# Editing an antibody Fv against an HMA domain-containing protein

The target was an HMA domain-containing protein, or one domain of it: MKKIKLLIDGMHCASCASNIERSVRKVPGVKEVSVSLMLKKGTVEAEDSVTPEELKKAVLRAGYKASVE

The starting antibody Fv was: VH: QVQLLESGGKLVKPGGSLRLSCAASGFTFDDDHMIWIRQAPGKGLEWISYISPVKGRAIYADSLMGRFTISRDNAKNSLYLQMNSLRTEDTAVYYCARDGEIRTPGLPIVWTFDHWGQGTLVTVSS VL: DIVMTQSPLSLPVTPGEPASISCRSSQSLLEKDGNSELEWYLQKPGQSPQLLIYLASNRFSGVPDRFSGSGSGTDFTLKISRVEAEDAGVYYCMQDLKHPYTFGGGTKVEIK

Modelled complex:
Amino acid sequence: MKKIKLLIDGMHCASCASNIERSVRKVPGVKEVSVSLMLKKGTVEAEDSVTPEELKKAVLRAGYKASVE
Amino acid sequence: QVQLLESGGKLVKPGGSLRLSCAASGFTFDDDHMIWIRQAPGKGLEWISYISPVKGRAIYADSLMGRFTISRDNAKNSLYLQMNSLRTEDTAVYYCARDGEIRTPGLPIVWTFDHWGQGTLVTVSS
Amino acid sequence: DIVMTQSPLSLPVTPGEPASISCRSSQSLLEKDGNSELEWYLQKPGQSPQLLIYLASNRFSGVPDRFSGSGSGTDFTLKISRVEAEDAGVYYCMQDLKHPYTFGGGTKVEIK
């Protein structure tokens, strides 16, 4: 298991964070995700094989951009 | 229109192998997670496997005990299930489904099993 | 795994009368935005399942308004205000909060 921190750009509302969490939770191997609107950050607990590319694409599908901290 | 069509179900002896296919059309297959679900005769629905459009990452029900492999070929708009070491309890109708995006103004964005194929019957019997 | 429990197992209904189906989860399905990750499906006789309700209460496209979903957290209800013959089949709830996604055992609605 590993923890991955994301910097997320473009969030303006509470539903933005929930949409991102919902999308990221769909990635196989993601166990937990928490997105903070205030901090513009996400914390993802996932299996070691989960890649930043998969997480960034999940954030993009929700309509936002992410980079790995 | 979204269409999913399973094929490959047949009678197989215990211990045998079988490969199921699901042909997809009417949507951008490359963008969606895909699922296999099965239903034993007279029984309920059982989710069995889920595959990401990115790098083909997959997760499986523990009840499969590592005997099945989900895969996808995005160029052919096709989803596959390789089933090995088949047992009588694997007898079921096998459905493919997409984890499709639902966007409704004023509501959250949701991904859920919005379209299912018609199913293909696998019978495992001596 | 999150266990989904439905009741009743079988529900005979007179046409035109209401029907109510219960679904309970072993863990809360509630998200911090107030939504619950709970779907309802109908499997009509001889057909594959079809989506009715997503996020506990939202009707999928083309689903008649006699279907309504309610509940939050661990307790959910599907109601049919006036049952019609085409509503016969098996109703399933499913959680998609966490892998592995799990279904309830089903509720068979029969038209008397």

Binder residues carry H: for the heavy chain or L: for the light chain, and target residues have no prefix. Numbering is sequential along each chain. All structures, and all judgments of whether an edit strengthened, weakened or preserved binding, were computed rather than measured.

The site included a helical stretch bearing the basic R22, R25 and K26, the loop residue P28, and a second helix bearing E54 and R61. Each trial edited the best design so far, called the reference, and was compared with it.

## Trial 1: H:A58→L

With H:A58→L, recognition of the target was predicted to deteriorate sharply. Both side chains only grazed P28 from CDR-H2, but H:Y50 lost its packing on K26 and H:I109 its backbone hydrogen bond to R22. The larger leucine may have disturbed its neighbours.

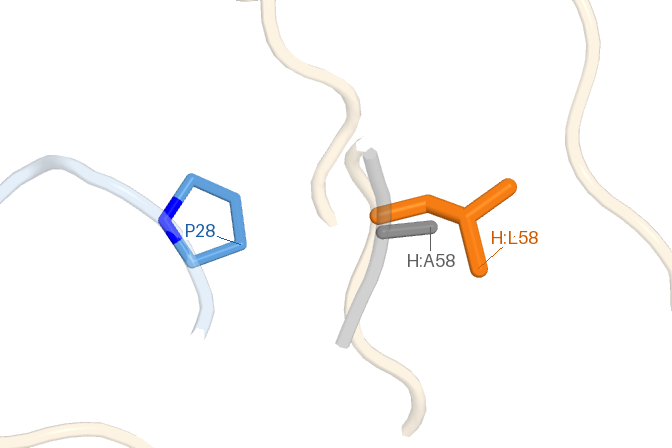
H:A58→L is shown near P28, with the old side chain gray, the new one orange and target residues blue. Only one of the repeated predictions is pictured each time, with dashes for its possible hydrogen bonds; only those that persist from model to model count as bonds in the text.

## Trial 2: H:W111→Q/L:D33→N

H:W111→Q/L:D33→N made the modelled binder far inferior to the reference. In CDR-H3, tryptophan had lain against R22, S23, R61 and A62, whereas glutamine packed only against K26 and R61, though it made new hydrogen bonds. In CDR-L1, neutral asparagine gave up aspartate's salt bridge to R22. Either loss could have mattered.

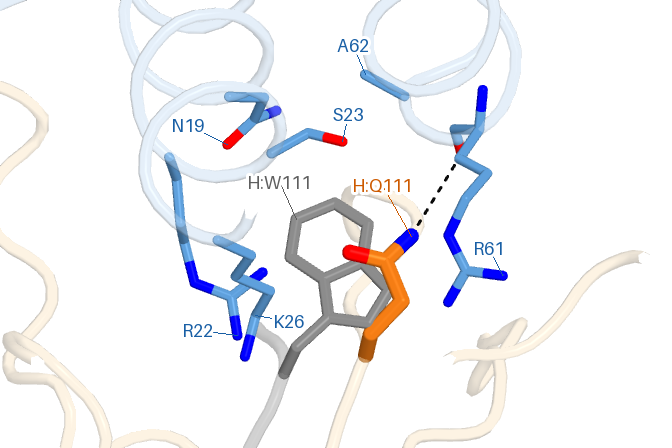
H:W111→Q is shown among R22, S23, K26, R61 and A62.

## Trial 3: L:L97→I

The computed outcome of L:L97→I was a loss of binding. Leucine in CDR-L3 had rested against R25, which isoleucine hardly reached. Branching closer to the backbone probably suited this contact less well.

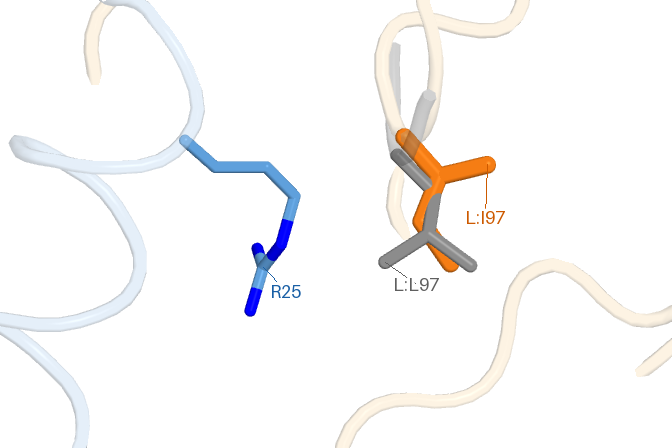
L:L97→I is shown beside R25.

## Trial 4: H:W111→Y

In silico, H:W111→Y was expected to lower affinity. Tyrosine kept the contacts with R22, S23 and R61 and added packing on K26, but lost A62. Its single ring apparently could not replace the broader indole between the helices.

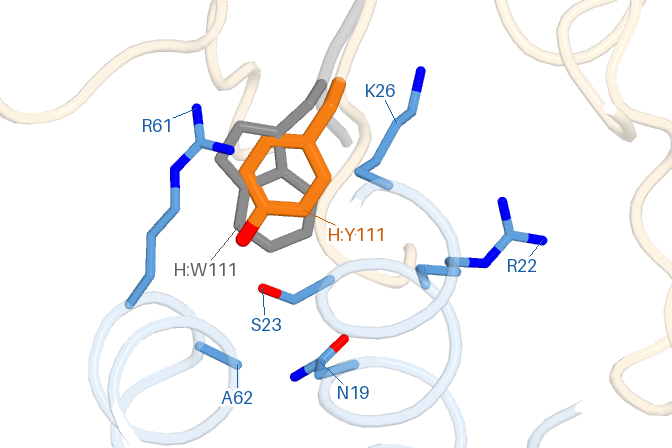
H:W111→Y is shown among R22, S23, K26, R61 and A62.

## Trial 5: H:I109→V/H:W111→R

With H:I109→V/H:W111→R, predicted recognition deteriorated. Valine lost isoleucine's backbone hydrogen bonds to N19 and R22, and arginine contacted only K26. A positive side chain plausibly suited this basic patch poorly, although the two CDR-H3 edits were not tested separately.

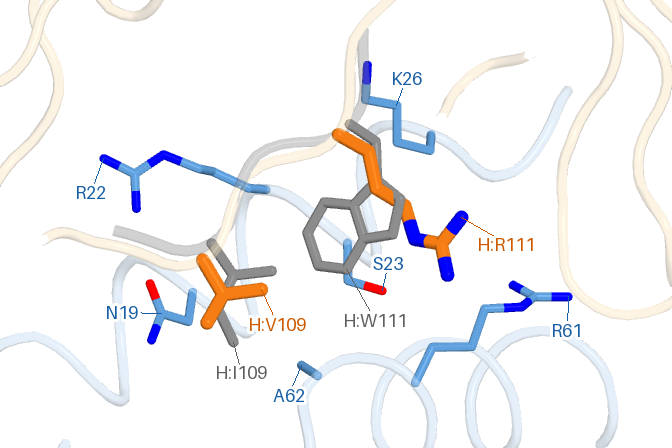
H:I109→V/H:W111→R is shown with N19, R22, S23, K26, R61 and A62.

## Trial 6: H:K55→R

H:K55→R left modelled binding about on par with the reference, and the edit was not kept. Lysine in CDR-H2 had no stable target contact, and arginine merely brushed T51 and E53, as might be expected at the rim of an interface.

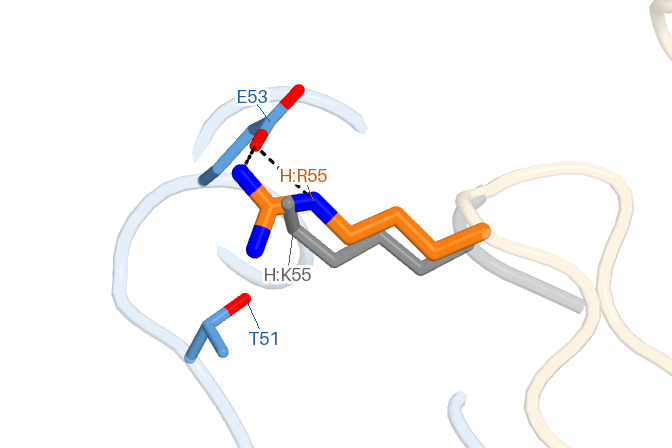
H:K55→R is shown near T51 and E53.

## Trial 7: L:L97→W

The computed outcome of L:L97→W was improved binding, and this design became the reference. Tryptophan packed against R25 as leucine had, while L:E37 gained a salt bridge to the same arginine. A flat ring can cover much of an arginine side chain, and better coverage would fit the order seen here: tryptophan, then leucine, then isoleucine.

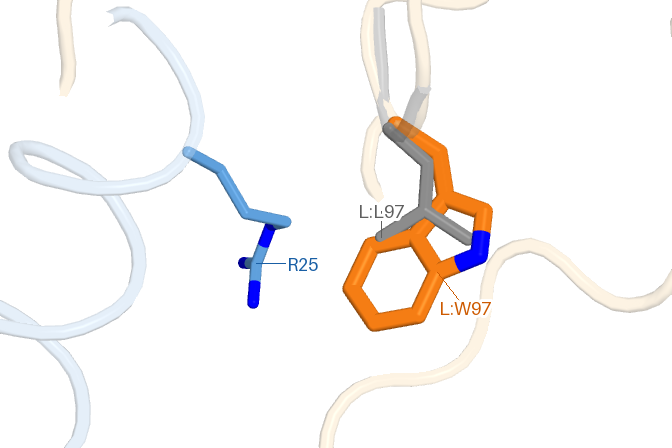
L:L97→W is shown beside R25.

## Trial 8: L:L55→P

L:L55→P was expected to lower affinity. Leucine in CDR-L2 had only skimmed R22, and proline made no lasting contact. Elsewhere, the bridge from L:E37 to R25 disappeared, as did contacts from H:V110 to R22 and L:D33 to S18. Proline restricts the backbone and may have shifted the surrounding loops.

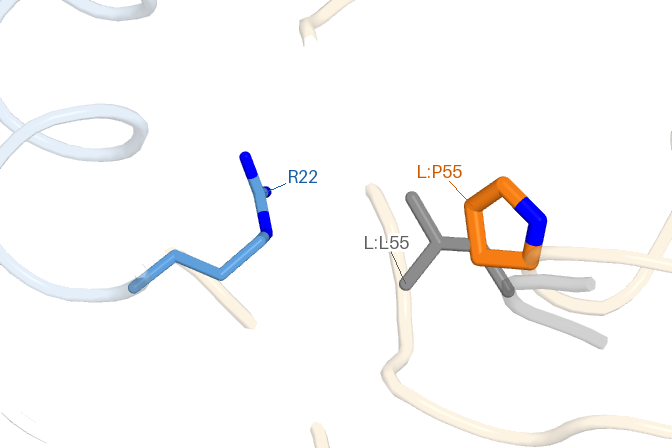
L:L55→P is shown near R22.

## Trial 9: L:D33→F/L:Y101→Q

With L:D33→F/L:Y101→Q, recognition was predicted to improve, and both edits joined L:W97 in the reference. Aspartate had formed a hydrogen bond to S18 and a salt bridge to R22. Phenylalanine instead lay across A14, A17 and S18, whose small side chains leave room for a ring against the helix.

In CDR-L3, glutamine only grazed K26, as tyrosine had, but nearby L:H99 gained a hydrogen bond to the K26 backbone. Neither edit could be credited alone.

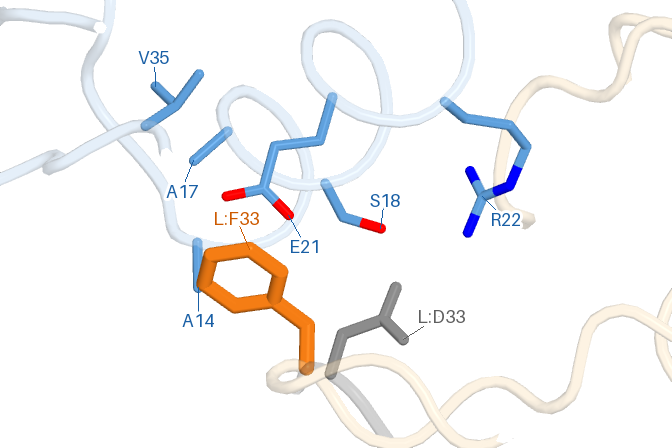
L:D33→F is shown with A14, A17, S18 and R22.

## Trial 10: H:R57→K/L:F33→L

H:R57→K/L:F33→L made predicted binding far weaker than the reference's. In CDR-H2, lysine preserved the salt bridge to E54 but lost arginine's packing on P28 and S49 and its hydrogen bond to the P28 backbone. Leucine still covered A14 and S18, exchanging A17 for S15. Charge alone may not have replaced arginine's branched tip, though the light-chain edit could also have contributed.

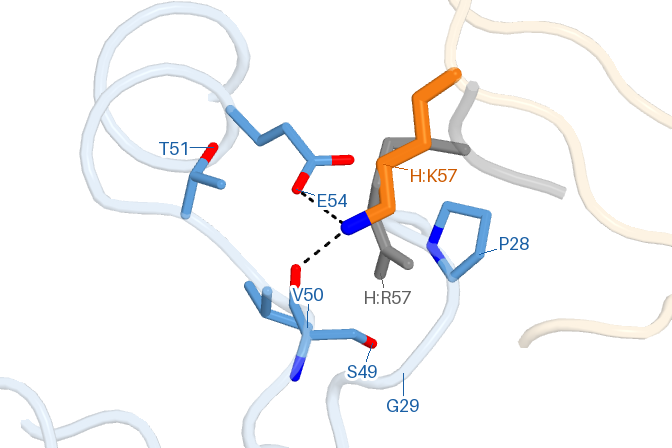
H:R57→K is shown with P28, S49, V50 and E54.

## Trial 11: L:F33→S/L:L55→D

The computed outcome of L:F33→S/L:L55→D was essentially no change, so the reference stood. Serine surrendered the ring's packing on the helix, while aspartate formed a salt bridge with R22, against which L:L55 had packed in this reference. A loss and a gain may have cancelled.

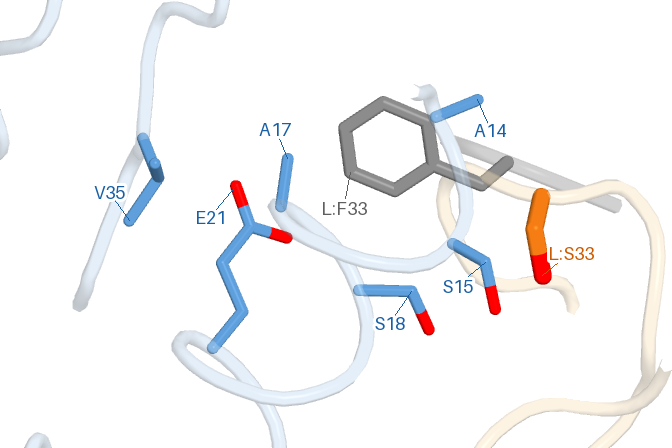
L:F33→S is shown with A14, S15, A17 and S18.

## Trial 12: H:Y50→W/H:P108→V

H:Y50→W/H:P108→V was expected to lower affinity greatly. The direct contacts did not explain this: both aromatics packed against P28 from CDR-H2, and both CDR-H3 residues only brushed N19 and R22. Elsewhere, H:S52 lost its packing on P28, H:D99 its packing on K26 and H:R103 its hydrogen bond to R61, suggesting a wider shift.

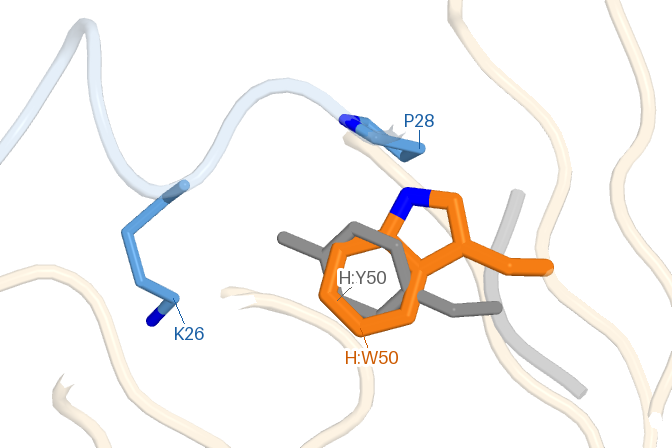
H:Y50→W is shown beside K26 and P28.

## Trial 13: H:I59→W/H:V110→D

With H:I59→W/H:V110→D, modelled recognition deteriorated severely. Tryptophan in CDR-H2 retained isoleucine's contact with P28. In CDR-H3, aspartate replaced a glancing contact with R22 by a salt bridge to K26. However, H:S52 lost its packing on P28 and H:R57 its hydrogen bond to S49. Crowding near P28, or the cost of burying another acid, may have outweighed the new bridge.

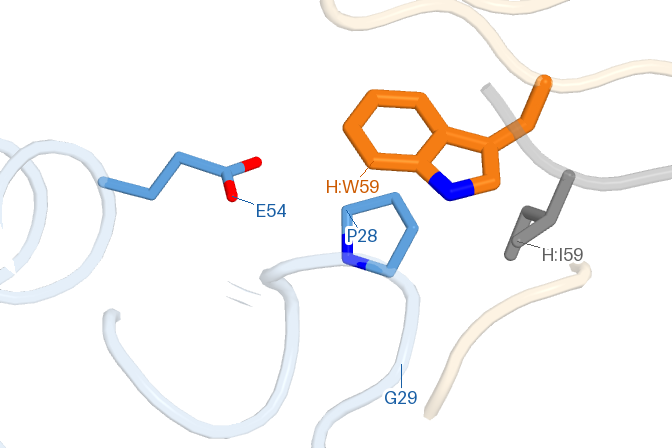
H:I59→W is shown with P28, G29 and E54.

## Trial 14: H:R103→L

H:R103→L made the binder far inferior to the reference in predicted affinity. Arginine in CDR-H3 had donated a hydrogen bond to the R61 backbone. Leucine's side chain cannot do so, and it found no stable contact. Some contacts with K26 and P28 also went, so the arginine may have helped to seat the binder.

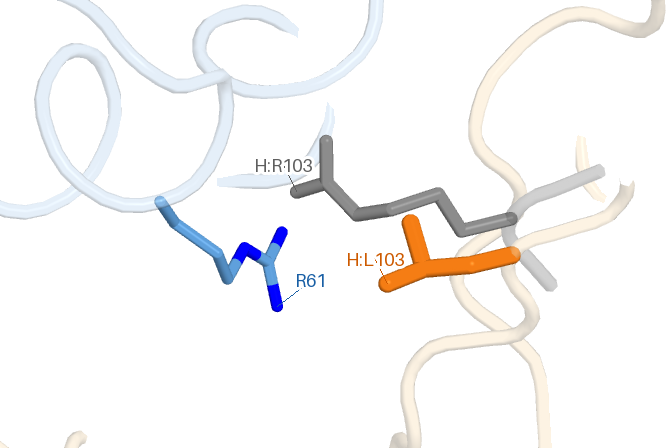
H:R103→L is shown near R61.

## Trial 15: H:E101→G/L:K32→R

The computed outcome of H:E101→G/L:K32→R was a large loss of binding. Glycine removed a marginal contact with R61 and may have loosened CDR-H3, where H:D99 lost its salt bridge to K26. In CDR-L1, arginine kept lysine's bridge to E21 but not its hydrogen bonds to S34 and the V35 backbone. The share of each edit remained unresolved.

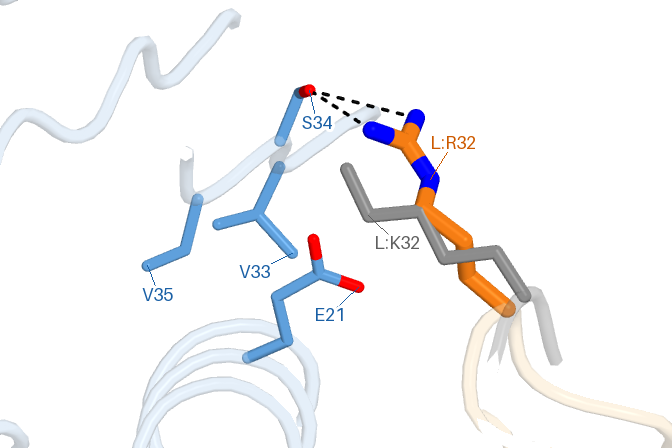
L:K32→R is shown with E21, V33, S34 and V35.

## The best design and what the target favors

The best design carried L:D33→F/L:L97→W/L:Y101→Q and was predicted to bind far better than the start, with a confidently modelled interface.

Its sequence was: VH: QVQLLESGGKLVKPGGSLRLSCAASGFTFDDDHMIWIRQAPGKGLEWISYISPVKGRAIYADSLMGRFTISRDNAKNSLYLQMNSLRTEDTAVYYCARDGEIRTPGLPIVWTFDHWGQGTLVTVSS VL: DIVMTQSPLSLPVTPGEPASISCRSSQSLLEKFGNSELEWYLQKPGQSPQLLIYLASNRFSGVPDRFSGSGSGTDFTLKISRVEAEDAGVYYCMQDWKHPQTFGGGTKVEIK

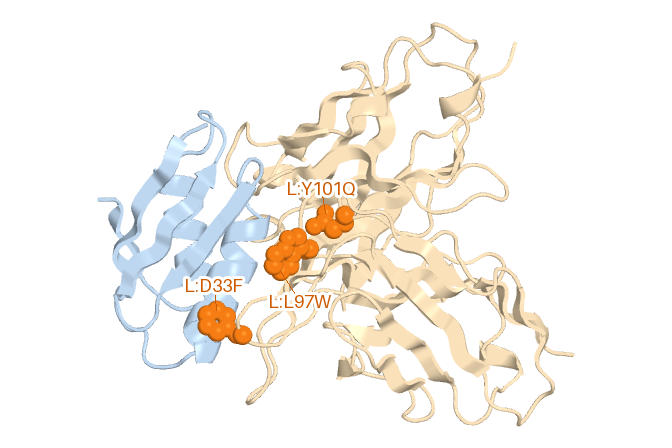
The final complex is shown with the target pale blue, the binder pale orange and the side chains that differ from the start as orange spheres.

The predictions favored broad aromatic side chains against the helices, namely H:W111 between R22 and R61, and L:W97 on R25. L:F33 suited the patch at A14, A17 and S18, although it was never tested alone and serine there did about as well when paired with L:D55. Acids met the basic residues, with H:D99 and L:D96 at K26 and L:E37 at R22.

They also favored particular hydrogen-bond donors: H:R103 at the R61 backbone and, on the evidence of paired edits, H:R57 at P28, S49 and E54, and L:K32 at E21, S34 and V35. They argued against replacing H:W111, placing isoleucine at L:97 or proline at L:55, and adding bulk around P28, most clearly at H:58. Keeping a charge or adding a salt bridge did not ensure good predicted binding when the surrounding packing and hydrogen bonds were lost.